# Shaping a nanobody against alpha-hemoglobin-stabilizing protein

The nanobody covers a mostly helical surface of alpha-hemoglobin-stabilizing protein from Laurasiatheria, where aromatic and aliphatic side chains lie among polar and charged ones. All structures and binding effects here are computed, and none was measured.

Target sequence: MALIQTNKDLISKGIKEFNILLNQQVFSDPAISEEAMVTVVNDWVSFYINYYKKQLSGEQDEQDKALQEFRQELNTLSASFLDKYRNFLKSS

Starting nanobody: QLQLVESGGGLVQAGGSLRLSCTASGSIKTAGWFRQGPGKEREFVAVIMWSVGVAWYVDSVKGRFTISRDNAKNTLYLQMNSLKSEDTAVYYCAAVDRYNLDSLYWGKGTRVTVSS

Here is the predicted structure of the unmutated complex.
Amino acid sequence: MALIQTNKDLISKGIKEFNILLNQQVFSDPAISEEAMVTVVNDWVSFYINYYKKQLSGEQDEQDKALQEFRQELNTLSASFLDKYRNFLKSS
Amino acid sequence: QLQLVESGGGLVQAGGSLRLSCTASGSIKTAGWFRQGPGKEREFVAVIMWSVGVAWYVDSVKGRFTISRDNAKNTLYLQMNSLKSEDTAVYYCAAVDRYNLDSLYWGKGTRVTVSS
Repeated sequence: MALIQTNKDLISKGIKEFNILLNQQVFSDPAISEEAMVTVVNDWVSFYINYYKKQLSGEQDEQDKALQEFRQELNTLSASFLDKYRNFLKSS
Repeated sequence: QLQLVESGGGLVQAGGSLRLSCTASGSIKTAGWFRQGPGKEREFVAVIMWSVGVAWYVDSVKGRFTISRDNAKNTLYLQMNSLKSEDTAVYYCAAVDRYNLDSLYWGKGTRVTVSS
């Protein structure tokens, strides 16, 4: 039986993938400043938002709500990742 | 508006190497490679942040694949070494335009087949 894809299922999948990819990153270059890494992460969030935005369906209000939730969750994960990067810079 | 043209795909034996290229028609903010294997969903492979050169990879390709860019040629590369049969896929270049940040642009893809 194929899963019925809803907007919530799609963004849940995107959130899980984003988190997995963040947790797989190994910090190795302390020459990259925290400010530069913030830019990197924000660009990565935009990349994921645009990828999943085109897959949403239904009325615009429902799509907008799903995107808002998606962006909030990606930003939360990004903040946690950036805390880890800041700690890496302190010990490097 | 931003056009992306991939090249470099082909048939290669396991353990071999290929270099993919993607030439862009305009300014890039962020660019990367995705791939879609037979019967599988499209997955992230690697991304590079154009201005700073920071690269991120999916874990399954770390140490084997290297993403890079050439600003003068406005070209993105993916050097693929130690290829495995599970790397068989259509590889897609994707990029965010520096001046139209709301749009993600895709190339048509280039096929890589790794024979065992």

Numbering runs sequentially along each chain, without an antibody scheme. Each variant mutates the parent sequence, meaning the best binder so far, and is compared with it.

## 1. Trp56Tyr

Q: Can a smaller aromatic replace this tryptophan?

A: Trp56Tyr is predicted to diminish binding, so the parent stays. The tryptophan rests against target Leu22, Gln25, Val40, Val41, Trp44 and Phe81. Tyrosine may suit this largely nonpolar patch less well, but the variant cannot be placed reliably.

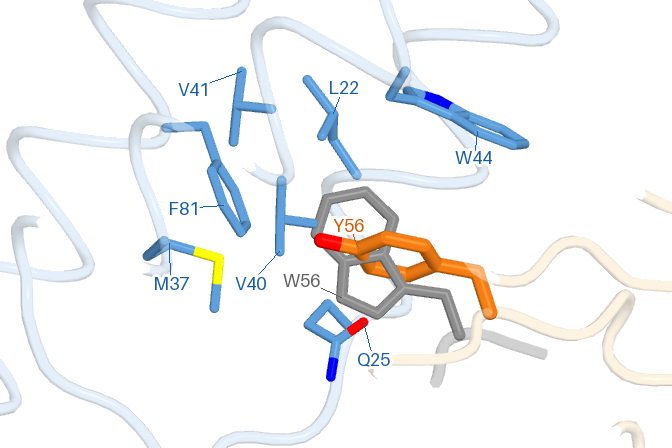
Trp56Tyr, with the old side chain gray, the new one orange and target residues, including Leu22 and Trp44, blue. Each close-up shows one of several predicted models, with close polar atoms joined by dashes; the text counts only contacts that most of the models share.

## 2. Asp102Tyr

Q: What happens when an acid becomes aromatic?

A: Predicted binding diminishes with Asp102Tyr, which is dropped. The aspartate only grazes target Asn50, and the variant has no dependable bound structure, leaving the loss unexplained.

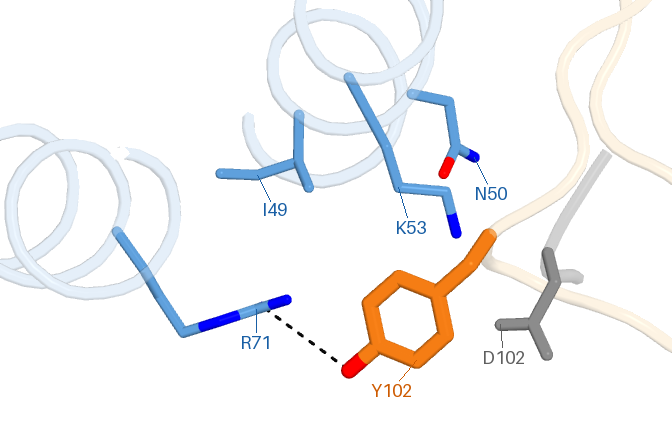
Asp102Tyr with target Ile49, Asn50, Lys53 and Arg71.

## 3. Met49Ser

Q: How does a small polar residue compare with methionine?

A: Met49Ser is predicted to boost binding and joins the parent sequence. Methionine lies against target Val40 and Trp44. Serine gives up Trp44, keeps Val40 and hydrogen-bonds to target Asp43, whose carboxylate is a natural partner for a hydroxyl.

The smaller residue may also let its neighbours approach: binder Thr30 now meets target Asp43, and binder Val52 reaches target Ala36 and Thr39. Binder Leu104, however, loses its backbone hydrogen bond to target Lys54.

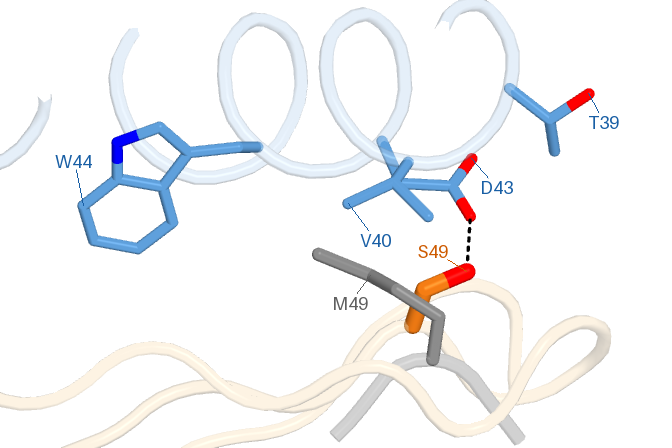
Met49Ser with target Val40, Asp43 and Trp44.

## 4. Ser103Asn

Q: Does trading a hydroxyl for an amide matter?

A: Ser103Asn leaves predicted binding about level, and serine stays. Both residues hydrogen-bond to target Asn50 through their backbone, which probably makes the side chain secondary.

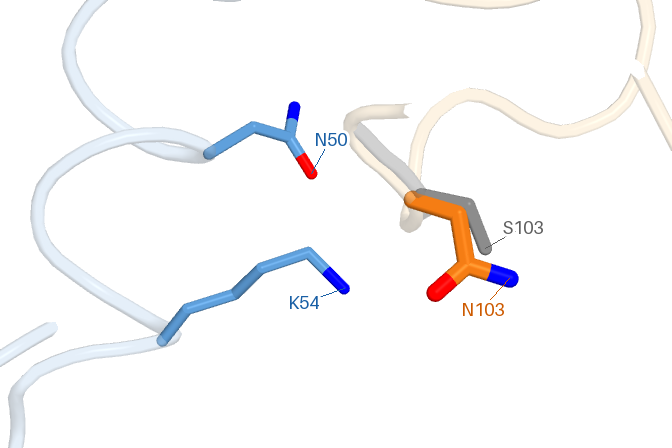
Ser103Asn with target Asn50 and Lys54.

## 5. Leu101Val

Q: What does shortening this leucine do?

A: Little change in binding is predicted for Leu101Val, and it is not kept. Valine preserves the backbone hydrogen bond to target Asn50.

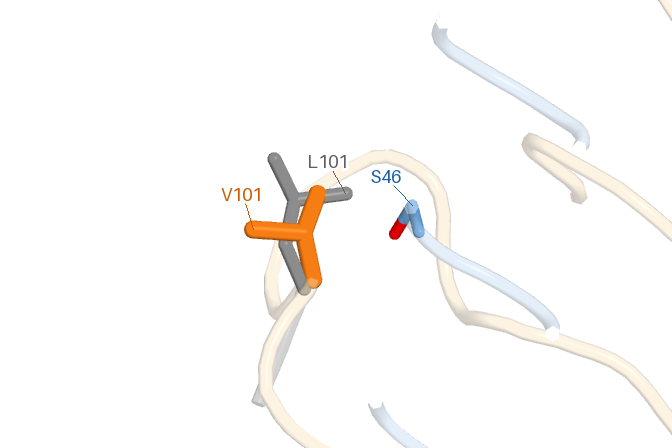
Leu101Val with target Ser46.

## 6. Thr30Val

Q: What follows when a methyl replaces a hydroxyl?

A: Thr30Val is predicted to boost binding greatly and is carried forward. Both residues touch target Asp43 and Phe47. Valine sacrifices a hydrogen bond to the Asp43 backbone, while binder Val96 gains contact with target Asn50. A nonpolar group of similar size plausibly suits the ring of target Phe47 well enough to outweigh the lost bond.

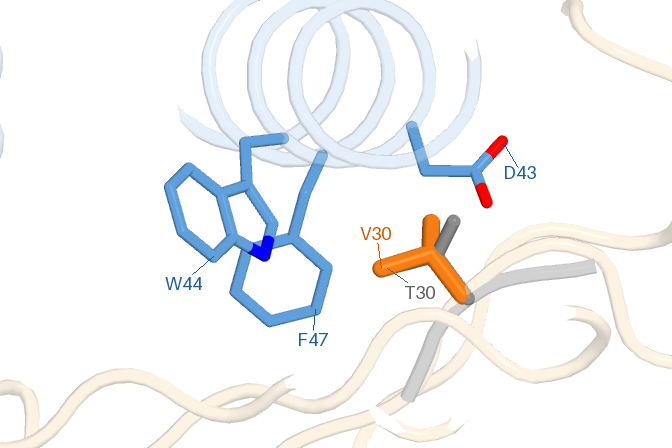
Thr30Val with target Asp43, Trp44 and Phe47.

## 7. Ser49Arg

Q: How does a long, positive side chain fare here?

A: Ser49Arg sharply diminishes predicted binding, so serine remains. Serine fits against target Val40 and hydrogen-bonds to Asp43, whereas the arginine variant yields no trustworthy arrangement. Arginine could in principle pair with that acid, but it is probably too bulky, consistent with serine outperforming methionine.

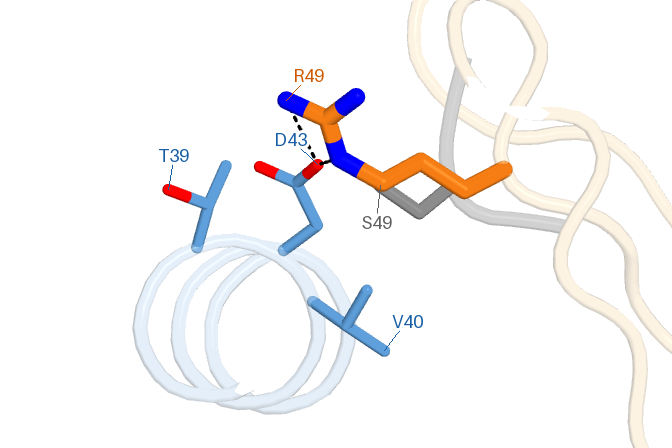
Ser49Arg with target Thr39, Val40 and Asp43.

## 8. Trp50Ser

Q: What is the effect of removing this large ring system?

A: Trp50Ser is predicted to diminish binding greatly and is discarded. Tryptophan only brushes target Asp43, and serine makes no lasting contact. Binder Val96 also loses target Asn50, but these changes hardly explain so large an effect. The tryptophan may support the binder's own loop.

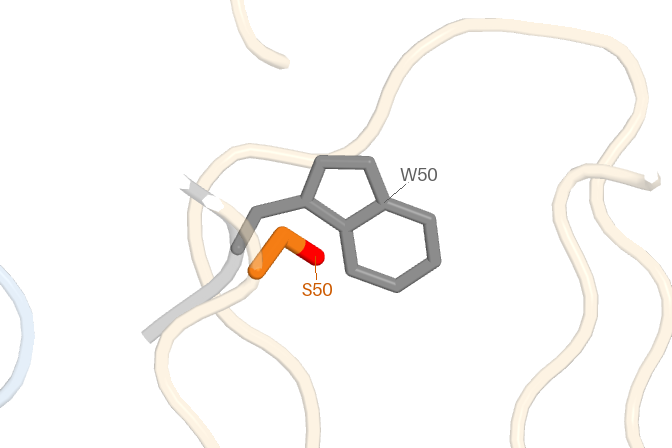
Trp50Ser, with no target residue near enough to draw.

## 9. Lys29Phe

Q: Can an aromatic ring substitute for a positive charge?

A: With Lys29Phe, binding is expected to diminish steeply, and lysine stays. Lysine lies along target Asp43 and Ser46 and forms a salt bridge with the aspartate. Phenylalanine still touches Asp43 but cannot balance its charge, a likely reason for the loss.

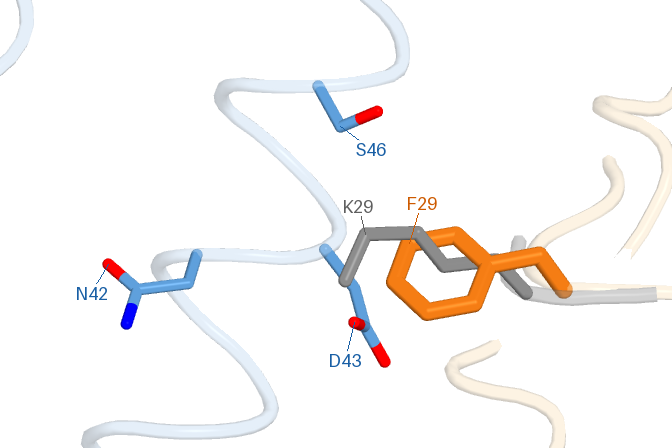
Lys29Phe with target Asn42, Asp43 and Ser46.

## 10. Trp56Met

Q: How does a flexible chain compare with a rigid ring?

A: Trp56Met brings a large predicted boost in binding and enters the parent sequence. Tryptophan by now contacts target Phe18, Leu21, Leu22, Gln25 and Trp44; methionine retains Phe18, Leu21 and Trp44.

Elsewhere, binder Phe44 reaches target Tyr48 and binder Val54 gains a backbone hydrogen bond to target Trp44, although binder Val96 leaves target Phe47. The slimmer side chain may let the surrounding interface settle more favorably.

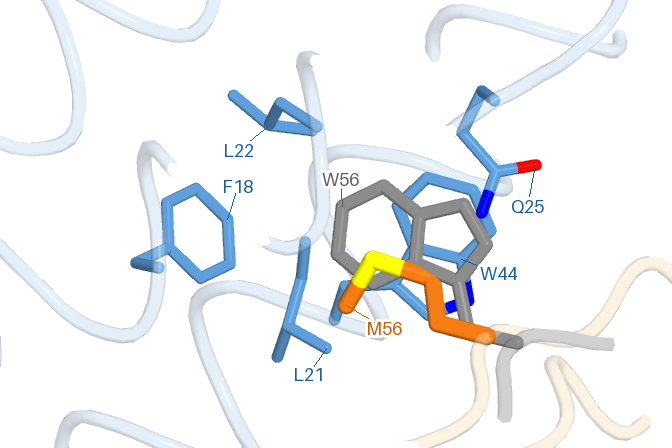
Trp56Met with target Phe18, Leu21, Leu22, Gln25 and Trp44.

## 11. Leu101Gly

Q: What if this side chain is removed altogether?

A: Predicted binding holds roughly steady with Leu101Gly, and the parent keeps leucine. Glycine, like valine, maintains the backbone hydrogen bond to target Asn50, suggesting that the main chain does the work here.

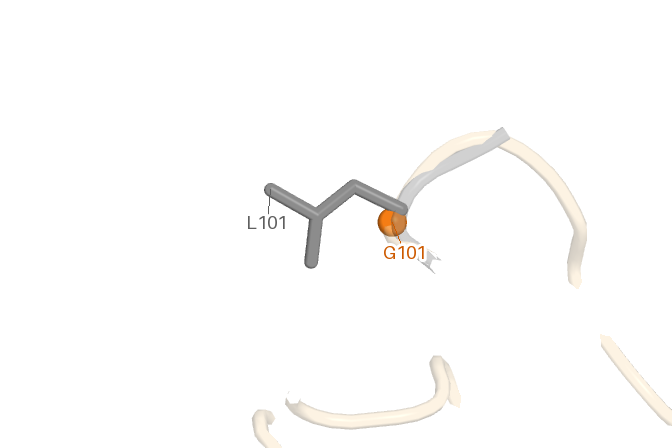
Leu101Gly, with no target residue near enough to draw.

## 12. Met56Tyr

Q: How does tyrosine fare in the current parent?

A: Met56Tyr is predicted to diminish binding severely, so methionine stays. Tyrosine keeps target Leu21 and Trp44 and hydrogen-bonds to Gln24, but loses Phe18. Binder Phe44 separates from target Leu21 and Tyr48, and binder Glu41 loses its salt bridge to target Lys13. Since tyrosine trails both tryptophan and methionine, its shape and polar tip may matter more than size alone.

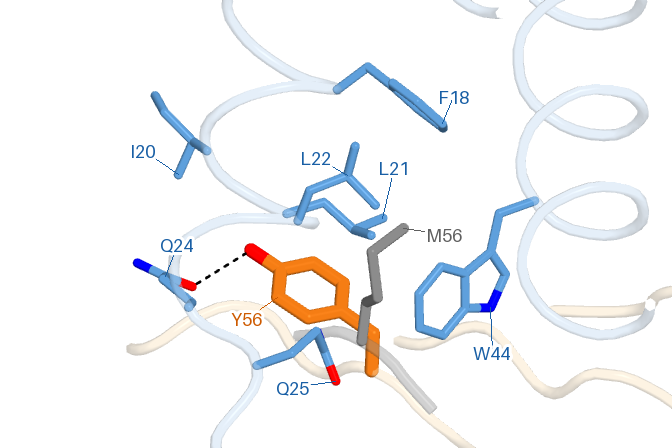
Met56Tyr with target Phe18, Leu21, Gln24 and Trp44.

## 13. Val30Leu

Q: What does a longer branched side chain do?

A: Val30Leu greatly diminishes modelled binding and is set aside. Leucine still meets target Asp43 and Phe47, but binder Lys29 loses target Ser46, and binder Phe44 loses target Phe47 and Tyr48. The extra bulk may wedge the surfaces apart.

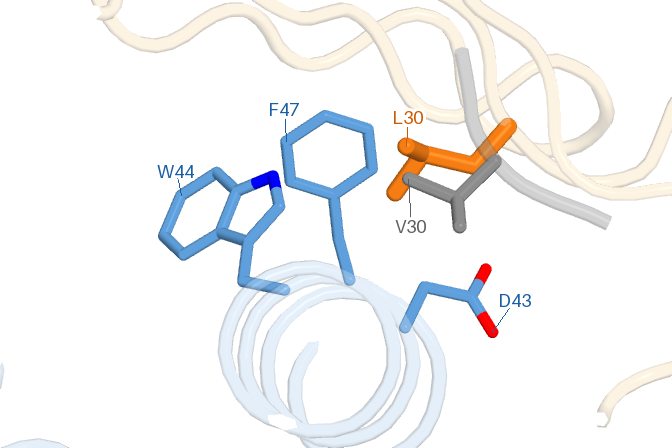
Val30Leu with target Asp43, Trp44 and Phe47.

## 14. Val96Thr

Q: What follows when a hydroxyl replaces a methyl?

A: Val96Thr is expected to diminish binding strongly, and valine remains. Valine sits against target Asn50, which threonine scarcely reaches. Binder Asp102 also loses a backbone hydrogen bond to target Lys53. Because valine and threonine are similar in shape, added polarity is the likelier cause.

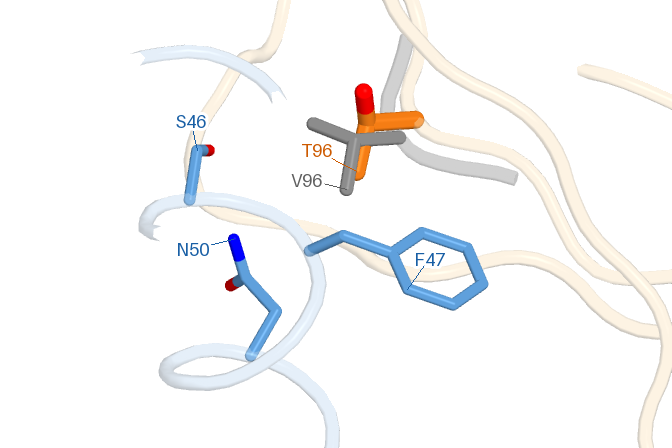
Val96Thr with target Ser46, Phe47 and Asn50.

## 15. Val52Ser

Q: How does serine compare with valine here?

A: Binding is predicted to diminish with Val52Ser, so the parent stands. Valine covers target Ala36, Thr39 and Val40, while serine only skims Val40. It probably offers too little nonpolar surface for this stretch of helix.

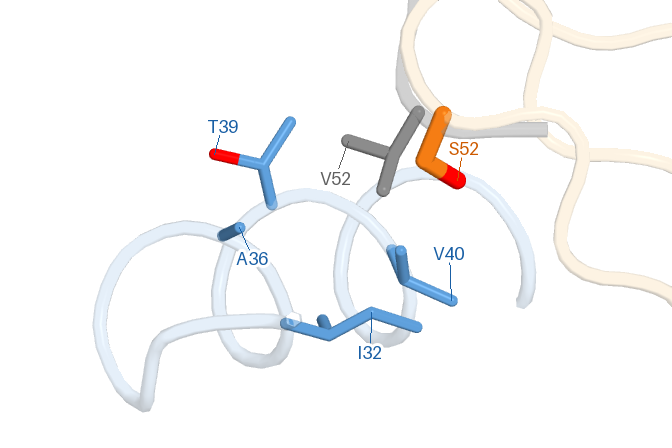
Val52Ser with target Ala36, Thr39 and Val40.

## 16. Asp102Tyr

Q: What does this mutation do in the current parent?

A: Asp102Tyr now leaves predicted binding essentially unchanged and is not adopted. Tyrosine gives up the aspartate's salt bridge to target Lys53 but keeps the backbone hydrogen bond to it. The contrast with variant 2 suggests that a mutation's cost depends on the rest of the interface.

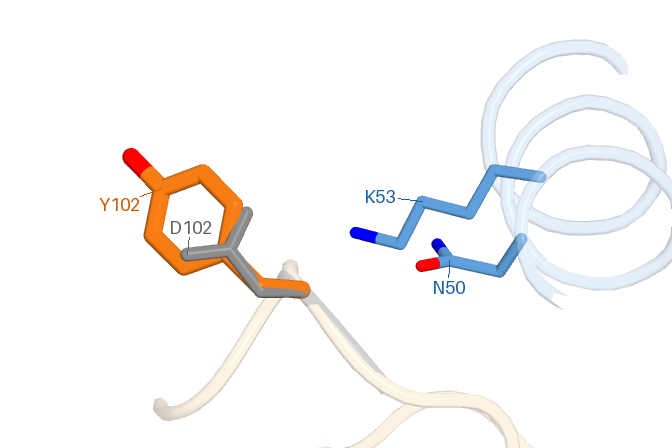
Asp102Tyr with target Asn50 and Lys53.

## What the target wants

The best design is Thr30Val/Met49Ser/Trp56Met, a combination predicted to boost binding greatly over the start, with a confidently modelled interface.

Final nanobody: QLQLVESGGGLVQAGGSLRLSCTASGSIKVAGWFRQGPGKEREFVAVISWSVGVAMYVDSVKGRFTISRDNAKNTLYLQMNSLKSEDTAVYYCAAVDRYNLDSLYWGKGTRVTVSS

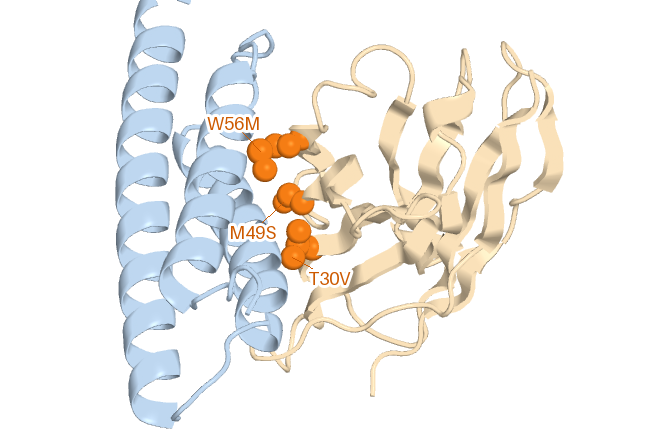
The final complex, with the target pale blue, the binder pale orange and the side chains changed by Thr30Val/Met49Ser/Trp56Met as orange spheres.

The predictions favor well-fitted nonpolar side chains on the binder: flexible Met56 against target Phe18, Leu21 and Trp44, compact Val30 against target Phe47, Val52 against target Ala36 and Val40, and Val96 beside target Asn50. Binder Phe34, Phe44, Leu104 and Trp106 also cover the target's aromatic residues, though no variant tests them.

Around target Asp43, they favor a positive charge at binder position 29 and a small hydrogen-bond donor at 49, with tryptophan retained at 50. Binder positions 101 to 103 hydrogen-bond through their backbone and appear more tolerant, although 102 depends on context.

On the binder, the predictions argue against extra bulk at 30 or 49, tyrosine at 56, an aromatic in place of Lys29, and small polar residues at 30, 50, 52 or 96.